The site on VacJ from Motiliproteus poses an awkward chemical problem: it is built largely from loops, and its exposed hydrophobic side chains lie among many aspartates and glutamates. A binder has to cover the greasy patches while leaving the nearby carboxylates either solvated or paired.

The target sequence is: MKLINRTAVSVLPKQPYVDWVNQLDSSLTGLDRPMTLLDQLKEGRIYLLAERERVEEVQVLLEDGWMNIFKNELGAWDEFEDDWPKPLTRELFDCWFEVAAQVLVFDLHSEPLMVAELDDC

The starting antibody Fv is: VH: DVQLVESGGGLVQPGGSRKLSCSASGFRFLIYEMHWVRQAPEKGLEWVAYISHGGIYIYYADTVKGRFTISRDDPKNTLFLQMTSLRSEDTAMYYCVRASSNGHPGGSGFWGQGTTLTVSS VL: DIVMTQATSSVPVTPGESVSISCRSSKSSPKKSTERRIYWFLQRPGQSPQLLIYRGSNLASGVPDRFSGSGSGTAFTLTISRLEAEDVGVYYCMQMGKFNLTFGAGTKLELK

Co-folded model of the target and the binder:
Amino acid sequence: MKLINRTAVSVLPKQPYVDWVNQLDSSLTGLDRPMTLLDQLKEGRIYLLAERERVEEVQVLLEDGWMNIFKNELGAWDEFEDDWPKPLTRELFDCWFEVAAQVLVFDLHSEPLMVAELDDC
Amino acid sequence: DVQLVESGGGLVQPGGSRKLSCSASGFRFLIYEMHWVRQAPEKGLEWVAYISHGGIYIYYADTVKGRFTISRDDPKNTLFLQMTSLRSEDTAMYYCVRASSNGHPGGSGFWGQGTTLTVSS
Amino acid sequence: DIVMTQATSSVPVTPGESVSISCRSSKSSPKKSTERRIYWFLQRPGQSPQLLIYRGSNLASGVPDRFSGSGSGTAFTLTISRLEAEDVGVYYCMQMGKFNLTFGAGTKLELK
């Protein structure tokens, strides 16, 4: 069992994000029916932020990270930003996503963590 | 090295069934969306099916809906295409294609060598 | 549904010439980003398709710079300057959707 020197942030969609996905141009997404909140909850994401000792410190850390998180969630469906809300604000982010943070992250797997740069092509 | 190797083709009777496999190596299979694409003899490329990372989102071309099932076994780095009610027009070379992972601009264009399915009329 | 049209099915070519291959999308109200969803592939005889151009104009790794992609709106072009004998084969344009891929019918380049 290993301890990871990161804060884990769980980001789950709320209905406004799902509604936005359903408004995207279906000729570009390929959707043949509306997505539901349950569909979207199956692909929730964890974001690792800088290590913090106490959970109340995460709100400060999230202030530096929420824009990147929002962009990553929007980019999953609309990579070229055709229909992103403008401007992106923290208020909108909080309306579209449910966020939970944990300051203790354990790795139960025996093999080392592997990383890859996402912008490599 | 990135590698995609299709198998499971061969000769099948009309109305028959066949399961194609695609073995992936040299990359983190589980973070990539995958496609099947086929090419009938002396014809162009036709998209067949899509599966998201984790297998949550699955979509088919109209020509195969209800007859084909795409799936993935992420621990084994393997993509599948289960085909039923086969017809002569399903005769083709079938390619496994690695798509963009979420957040990877530029996407994939990596194709396997293909496996040939022949449906005798 | 989107249809990608490559109006020319075959082009006889001579090494050293410049050749352009056209592709048109049926989308009636294209977004500005539509051009960034266009990919070009070469399928040489007996081989699987090879990525040449991604996201409209970006050259794929290992592809010579004599290949270039351009276009806007609904009309897209792959240009090959100083064509070489190894460039013969079938060229496909493709529009990448979130879930689906839409291919043109292909344009074959053949030596005269």
């Amino acid at each position: 069992m290993k301890l990871i020197n990161r804060t884990a942030v769980s980001v789950l969609p709320k209905q406004p994000y799902v509604d936005w996905v359903n408004q995207l141009d279906s000729s570009l997404t390929g959707l043949d029916r509306p997505m539901t909140l349950l569909d979207q909850l199956k692909e929730g994401r964890i974001y690792l932020l800088a290590e913090r000792e106490r959970v109340e410190e995460v709100q400060v850390l999230l202030e530096d990270g929420w824009m990147n998180i929002f962009k990553n969630e929007l980019g999953a469906w609309d990579e070229f930003e055709d229909d992103w809300p403008k401007p992106l604000t923290r208020e909108l982010f909080d309306c579209w996503f449910e966020v939970a943070a944990q300051v203790l992250v354990f790795d139960l797997h025996s093999e080392p963590l592997m990383v890859a740069e996402l912008d490599d092509c | 090295d990135v590698q995609l190797v299709e198998s499971g083709g061969g000769l099948v009777q009309p109305g028959g069934s066949r399961k194609l496999s695609c073995s992936a190596s040299g990359f983190r299979f589980l973070i990539y969306e995958m496609h099947w694409v086929r090419q009938a003899p002396e014809k162009g490329l036709e998209w067949v099916a899509y599966i998201s990372h984790g297998g949550i989102y699955i979509y088919y071309a109209d020509t195969v809906k209800g007859r084909f099932t795409i799936s993935r076994d992420d621990p084994k780095n393997t993509l599948f295409l289960q085909m039923t009610s086969l017809r002569s027009e399903d005769t083709a070379m079938y390619y496994c294609v690695r798509a963009s992972s979420n957040g990877h601009p530029g996407g994939s264009g990596f194709w396997g060598q293909g496996t040939t399915l022949t449906v005798s009329s | 549904d989107i249809v990608m049209t490559q109006a020319t099915s075959s082009v006889p070519v001579t090494p050293g010439e410049s050749v352009s291959i056209s592709c048109r999308s049926s989308k009636s109200s294209p977004k500005k980003s539509t051009e960034r969803r266009i990919y070009w592939f070469l399928q040489r005889p007996g081989q699987s398709p090879q990525l040449l151009i991604y996201r409209g104009s970006n050259l794929a790794s290992g592809v010579p710079d004599r290949f270039s992609g351009s276009g806007s709106g609904t009309a897209f072009t792959l240009t090959i300057s100083r064509l070489e004998a190894e460039d013969v084969g079938v060229y496909y344009c493709m529009q990448m959707g979130k879930f689906n891929l839409t291919f043109g019918a292909g344009t074959k380049l053949e030596l005269k």

Numbering runs sequentially along each chain and follows no antibody scheme. Binder residues are marked heavy or light, and unmarked residues belong to VacJ. Every structure and outcome here is a computed view of the interface, and none is a laboratory measurement.

In the starting model, light CDR-L1 meets Asp25, Phe80, Asp82 and Asp83, while CDR-L3 runs along Leu28 to Leu31 and touches Trp77. Heavy CDR-H2 faces Glu43, and CDR-H3 reaches Arg45 and Leu118. Each step modifies the parent, meaning the best design so far.

## Step 1: Light Tyr54Phe and Gly97Asp

Relative to the parent, light Tyr54Phe with light Gly97Asp makes the predicted interaction weaker. The framework ring at light 54 still rests against Cys121, and light Asp97 in CDR-L3 contacts Leu28, which the glycine only grazed. However, light Phe99 loses its backbone hydrogen bond to Thr29, light Ile2 leaves Ser27, and heavy Lys65 loses its salt bridge to Asp32. An extra carboxylate may be unwelcome against this acidic target, though this step alone cannot separate the substitutions. Neither is kept.

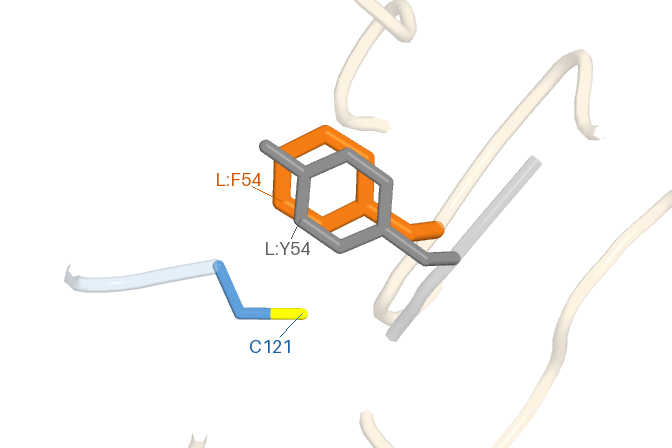
Light Tyr54Phe beside Cys121, with the old side chain gray, the new one orange and the target blue. These views use one predicted model apiece and draw its polar contacts as dashes; the text counts only contacts that most of the models share.

## Step 2: Heavy Gly103Ser

The predicted effect of heavy Gly103Ser on binding is neutral. This CDR-H3 glycine has no consistent partner, whereas serine touches Leu118. Meanwhile, light Tyr54 loses contact with Cys121, so the result may be an even trade. The parent stays.

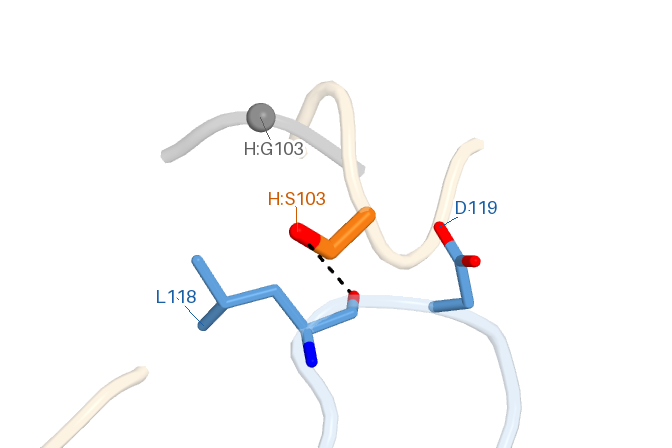
Heavy Gly103Ser near Leu118 and Asp119, with the old binder overlaid on the new pose.

## Step 3: Light Lys98Ser

The light Lys98Ser variant's predicted affinity decreases sharply. In the parent, this CDR-L3 lysine pairs its backbone with Leu28, lies against Thr29 and Trp77, and hydrogen bonds to the backbone of Ala76. The variant cannot be placed reliably on the target, so its contacts are unknown. Serine is presumably too short to cover the tryptophan and reach Ala76, and the lysine stays.

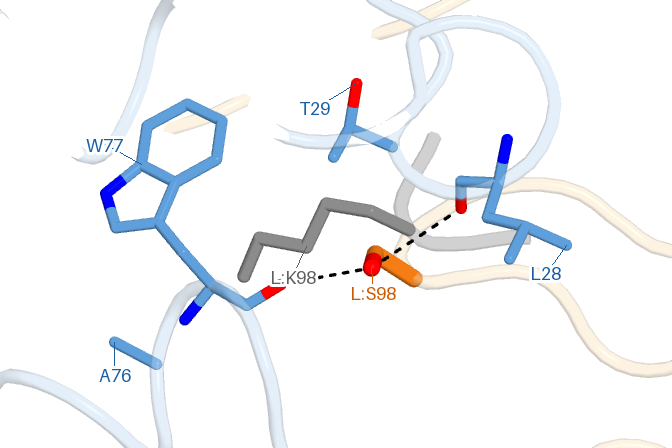
Light Lys98Ser with Leu28, Thr29, Ala76 and Trp77.

## Step 4: Light Ser33Lys

Judged against the parent, light Ser33Lys confers diminished binding in the model. The CDR-L1 serine touches Phe80 and hydrogen bonds to Asp82, while the lysine only brushes Asp82. Its neighbours also shift: light Lys32 gains contacts with Leu28 and Asp82 and a salt bridge to Asp83, and light Lys31 leaves Asp82. A small, well-placed hydroxyl seems more useful than another charge in this already basic loop. The substitution is dropped.

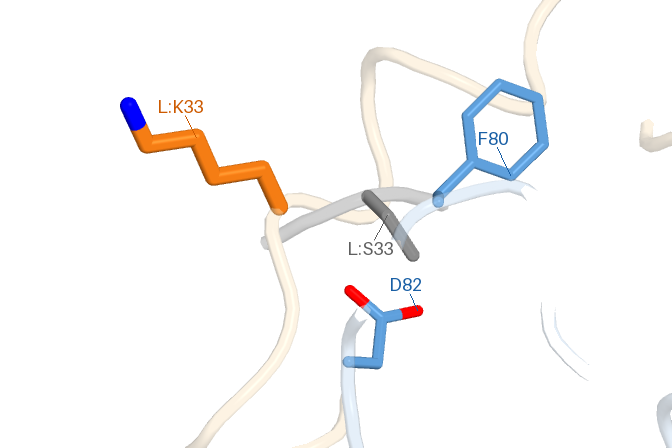
Light Ser33Lys beside Phe80 and Asp82.

## Step 5: Light Tyr54Phe

Where light Tyr54Phe is made alone, predicted affinity is preserved. The ring no longer holds steadily to Cys121, suggesting that this contact is worth little. The result also points to light Gly97Asp, alone or in combination, as the trouble in step 1. The parent is unchanged.

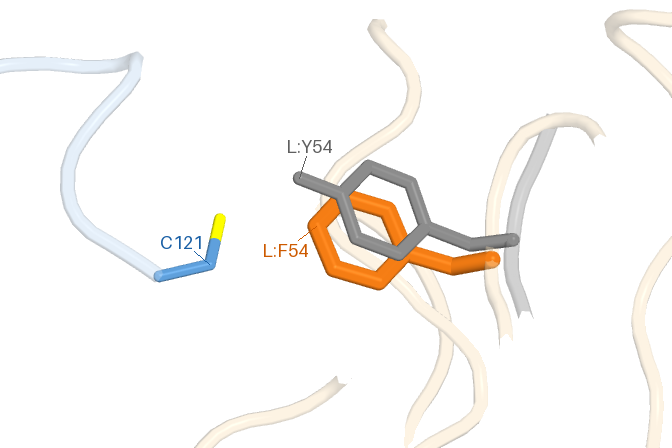
Light Tyr54Phe as a single substitution, with Cys121.

## Step 6: Heavy Ile56Asn

Relative to the parent, heavy Ile56Asn makes the modelled interaction stronger. This CDR-H2 position keeps its packing against Lys42 and Glu43 and adds a hydrogen bond from its backbone to Glu43. An amide probably suits these charged neighbours better than a branched hydrocarbon, and it may let the loop settle into a better bonding geometry. Heavy Asn56 is carried forward.

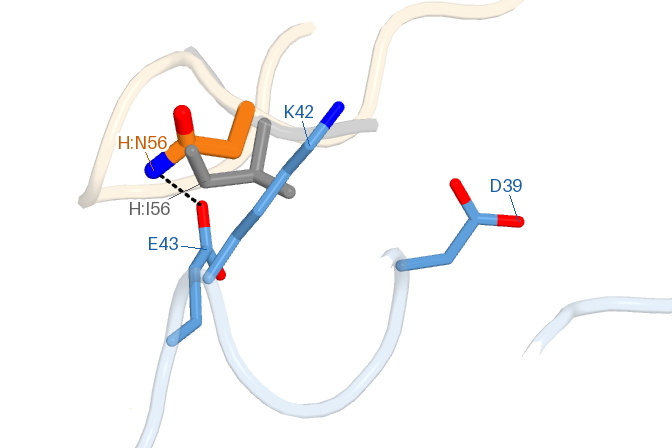
Heavy Ile56Asn with Asp39, Lys42 and Glu43.

## Step 7: Heavy Gly106Leu and light Arg37Val

The computed effect of heavy Gly106Leu with light Arg37Val on binding is negative. In CDR-H3, the glycine skims Cys121, but leucine finds no lasting partner. In CDR-L1, valine retains the Leu28 contact but gives up the arginine's packing on Phe80 and salt bridge to Asp82. Ser27 also loses a hydrogen bond from light Lys27, while its backbone gains one from light Gln95. Losing the arginine is the likelier cause, although it is not tested separately. Both substitutions are discarded.

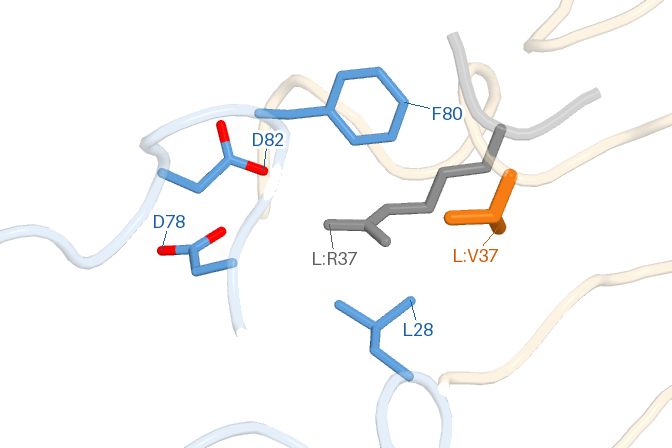
Light Arg37Val among Leu28, Asp78, Phe80 and Asp82.

## Step 8: Light Gly97Asn

The light Gly97Asn variant's predicted affinity increases. Asparagine sits against Leu28, where glycine makes only glancing contact. Farther away, heavy Asn56 gains a hydrogen bond to the Lys42 backbone, and heavy Asn102 regains one to Arg45. The similarly sized aspartate also reaches Leu28 in step 1, so the benefit plausibly depends on filling this space without a negative charge. This variant becomes the parent.

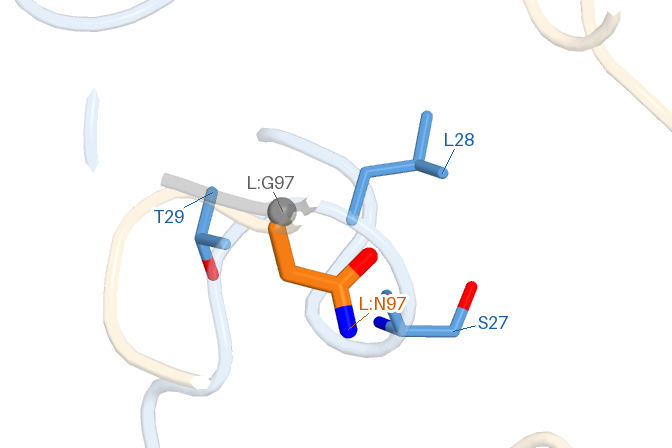
Light Gly97Asn alongside Ser27, Leu28 and Thr29.

## Step 9: Heavy Arg28Phe and His104Arg

Judged against the parent, heavy Arg28Phe with heavy His104Arg confers essentially no change in predicted binding. In CDR-H1, phenylalanine covers Met114, Val115 and Ala116, where arginine hardly reaches Ala116. In CDR-H3, the new arginine loses most of the histidine's contact with Leu118. Hydrogen bonds also disappear from the heavy Gly54 and Gly55 backbones to Glu43, and from heavy Asn102 to Arg45. Gains and losses may cancel, and the parent stands.

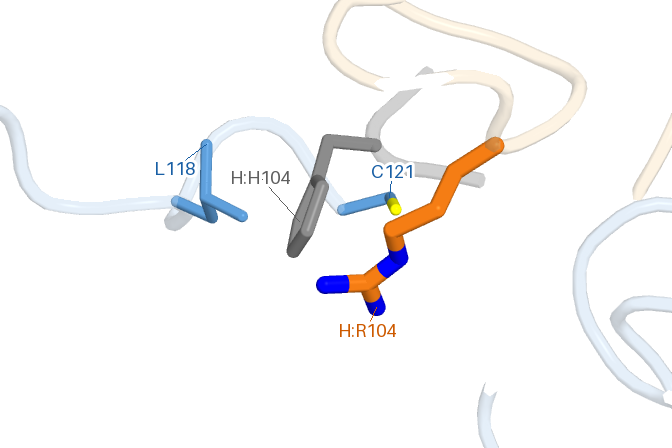
Heavy His104Arg near Leu118 and Cys121, with the old binder overlaid on the new pose.

## Step 10: Light Lys98Arg and Phe99Val

Where light Lys98Arg and light Phe99Val are made together, predicted affinity climbs. Arginine keeps all the lysine's contacts and adds a backbone hydrogen bond with Thr29. Valine releases Leu31 but preserves the backbone bond to Thr29 and the packing on Gly30 and Trp77.

Heavy Tyr57 now reaches Trp77 and heavy Tyr59 reaches Arg33, although heavy Asp62 comes close to the like-charged Asp32 and heavy Gly55 loses its bond to Glu43. The pair may seat CDR-L3 more snugly, but neither substitution can take the credit alone. Both are carried forward.

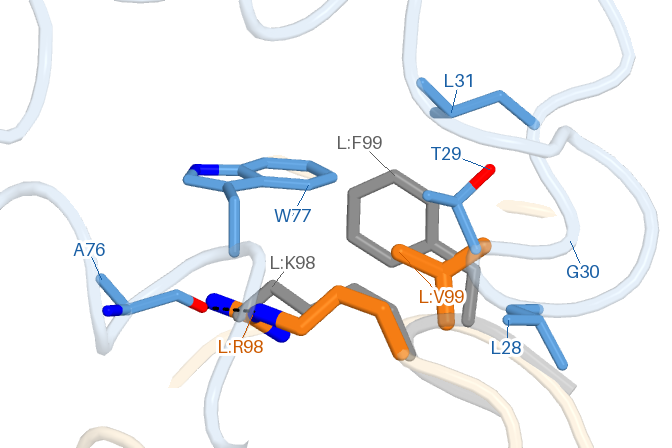
Light Lys98Arg and Phe99Val with Leu28 to Leu31, Ala76 and Trp77.

## Step 11: Light Ser33Gly and Arg98Leu

Relative to the parent, light Ser33Gly with light Arg98Leu makes the predicted interaction much weaker. Glycine loses the serine's hold on Phe80 and Asp82. Leucine keeps the backbone pairing and the packing on Thr29 and Trp77, but its side chain cannot hydrogen bond to Ala76. Light Val99 also leaves Trp77, and heavy Tyr59 leaves Arg33. Both positions have already been sensitive to single substitutions, so both may contribute. Neither substitution is kept.

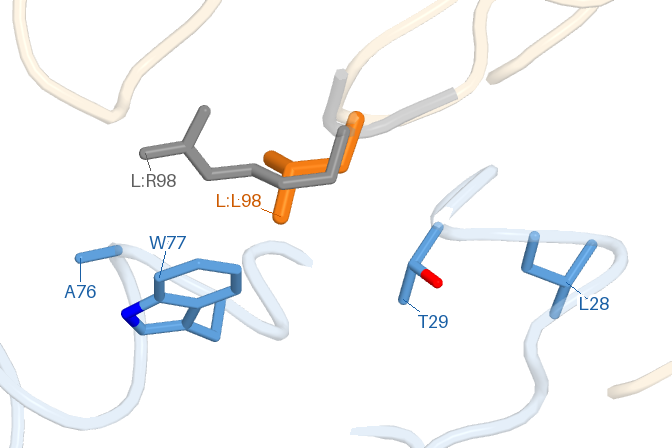
Light Arg98Leu with Leu28, Thr29, Ala76 and Trp77.

## Step 12: Heavy Tyr57Thr and Pro105Asp

The expected effect of heavy Tyr57Thr with heavy Pro105Asp on binding is neutral. Threonine trades the CDR-H2 tyrosine's packing on Met35, Asp39, Glu43 and Trp77 for a hydrogen bond to Glu43, while heavy Asn56 loses packing and a hydrogen bond there. In CDR-H3, a proline that grazes Glu79 and Asp120 becomes a carboxylate near Asp119. These changes look costly, and the contacts do not explain why they are tolerated. The parent remains.

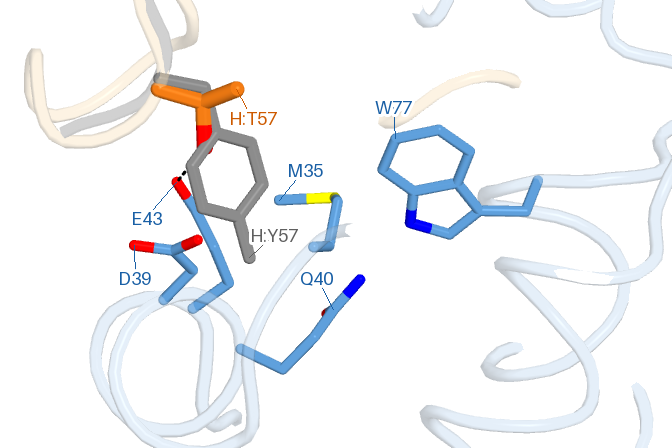
Heavy Tyr57Thr with Met35, Asp39, Gln40, Glu43 and Trp77.

## Step 13: Heavy Gly106Asp

The heavy Gly106Asp variant's predicted affinity is maintained. Glycine lightly touches Asp120 and Cys121, and aspartate only skims Cys121, so this position probably lies too near the rim to matter much. Heavy Gly55 recovers its backbone bond to Glu43, while heavy Tyr59 loses Arg33. The substitution is not adopted.

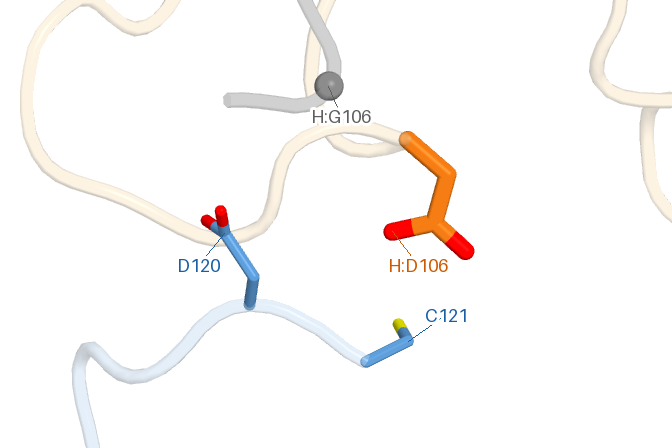
Heavy Gly106Asp near Asp120 and Cys121.

## Step 14: Light Arg36Met

Judged against the parent, light Arg36Met confers no appreciable change in modelled binding. Both side chains lie against Phe80, and the only loss is the contact between heavy Tyr59 and Arg33. This CDR-L1 arginine forms no salt bridge with the target, so its contribution is probably packing that methionine can also supply. The parent is retained.

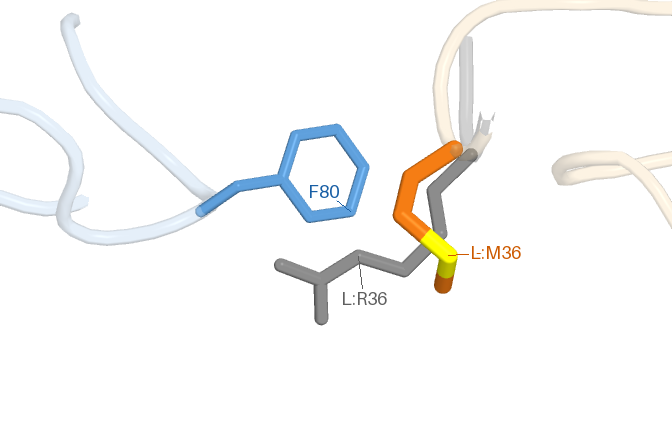
Light Arg36Met against Phe80.

## The resulting design

The best design carries heavy Ile56Asn and light Gly97Asn, Lys98Arg and Phe99Val. It is predicted to bind far better than the starting Fv, with a confidently modelled interface.

Its sequence is: VH: DVQLVESGGGLVQPGGSRKLSCSASGFRFLIYEMHWVRQAPEKGLEWVAYISHGGNYIYYADTVKGRFTISRDDPKNTLFLQMTSLRSEDTAMYYCVRASSNGHPGGSGFWGQGTTLTVSS VL: DIVMTQATSSVPVTPGESVSISCRSSKSSPKKSTERRIYWFLQRPGQSPQLLIYRGSNLASGVPDRFSGSGSGTAFTLTISRLEAEDVGVYYCMQMNRVNLTFGAGTKLELK

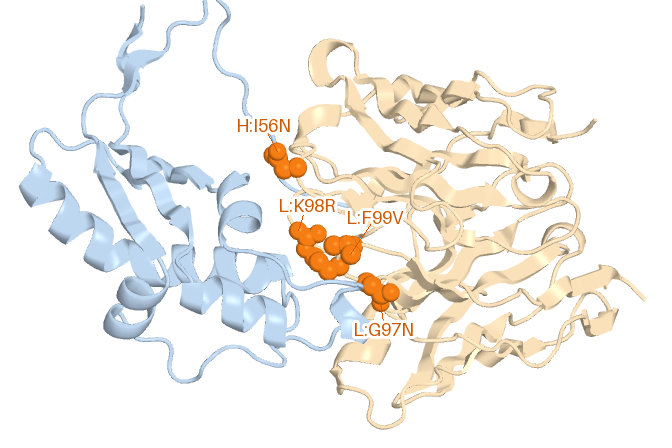
The final complex, with VacJ pale blue, the binder pale orange and the side chains that differ from the start as orange spheres.

The predictions favor a CDR-L3 that pairs its backbone with Leu28 and Thr29. They prefer a neutral amide at light 97 and a long, basic hydrogen bond donor at light 98 that spans Trp77 and reaches Ala76, with arginine followed by light Val99 the best combination tried. Around Phe80 and Asp82, they favor keeping the small hydroxyl of light Ser33 and probably the salt bridge of light Arg37, while packing appears sufficient at light 36. Facing Lys42 and Glu43, heavy 56 does better with asparagine than with isoleucine.

The models argue against a short side chain at light 98 and lysine at light 33. Less certainly, they disfavor a purely hydrophobic residue at light 98 and an acid at light 97. The substitutions tried near the target's C-terminal tail bring no predicted gain. Even on this acidic surface, positive charge appears to help only where it can reach a specific partner without displacing a useful contact.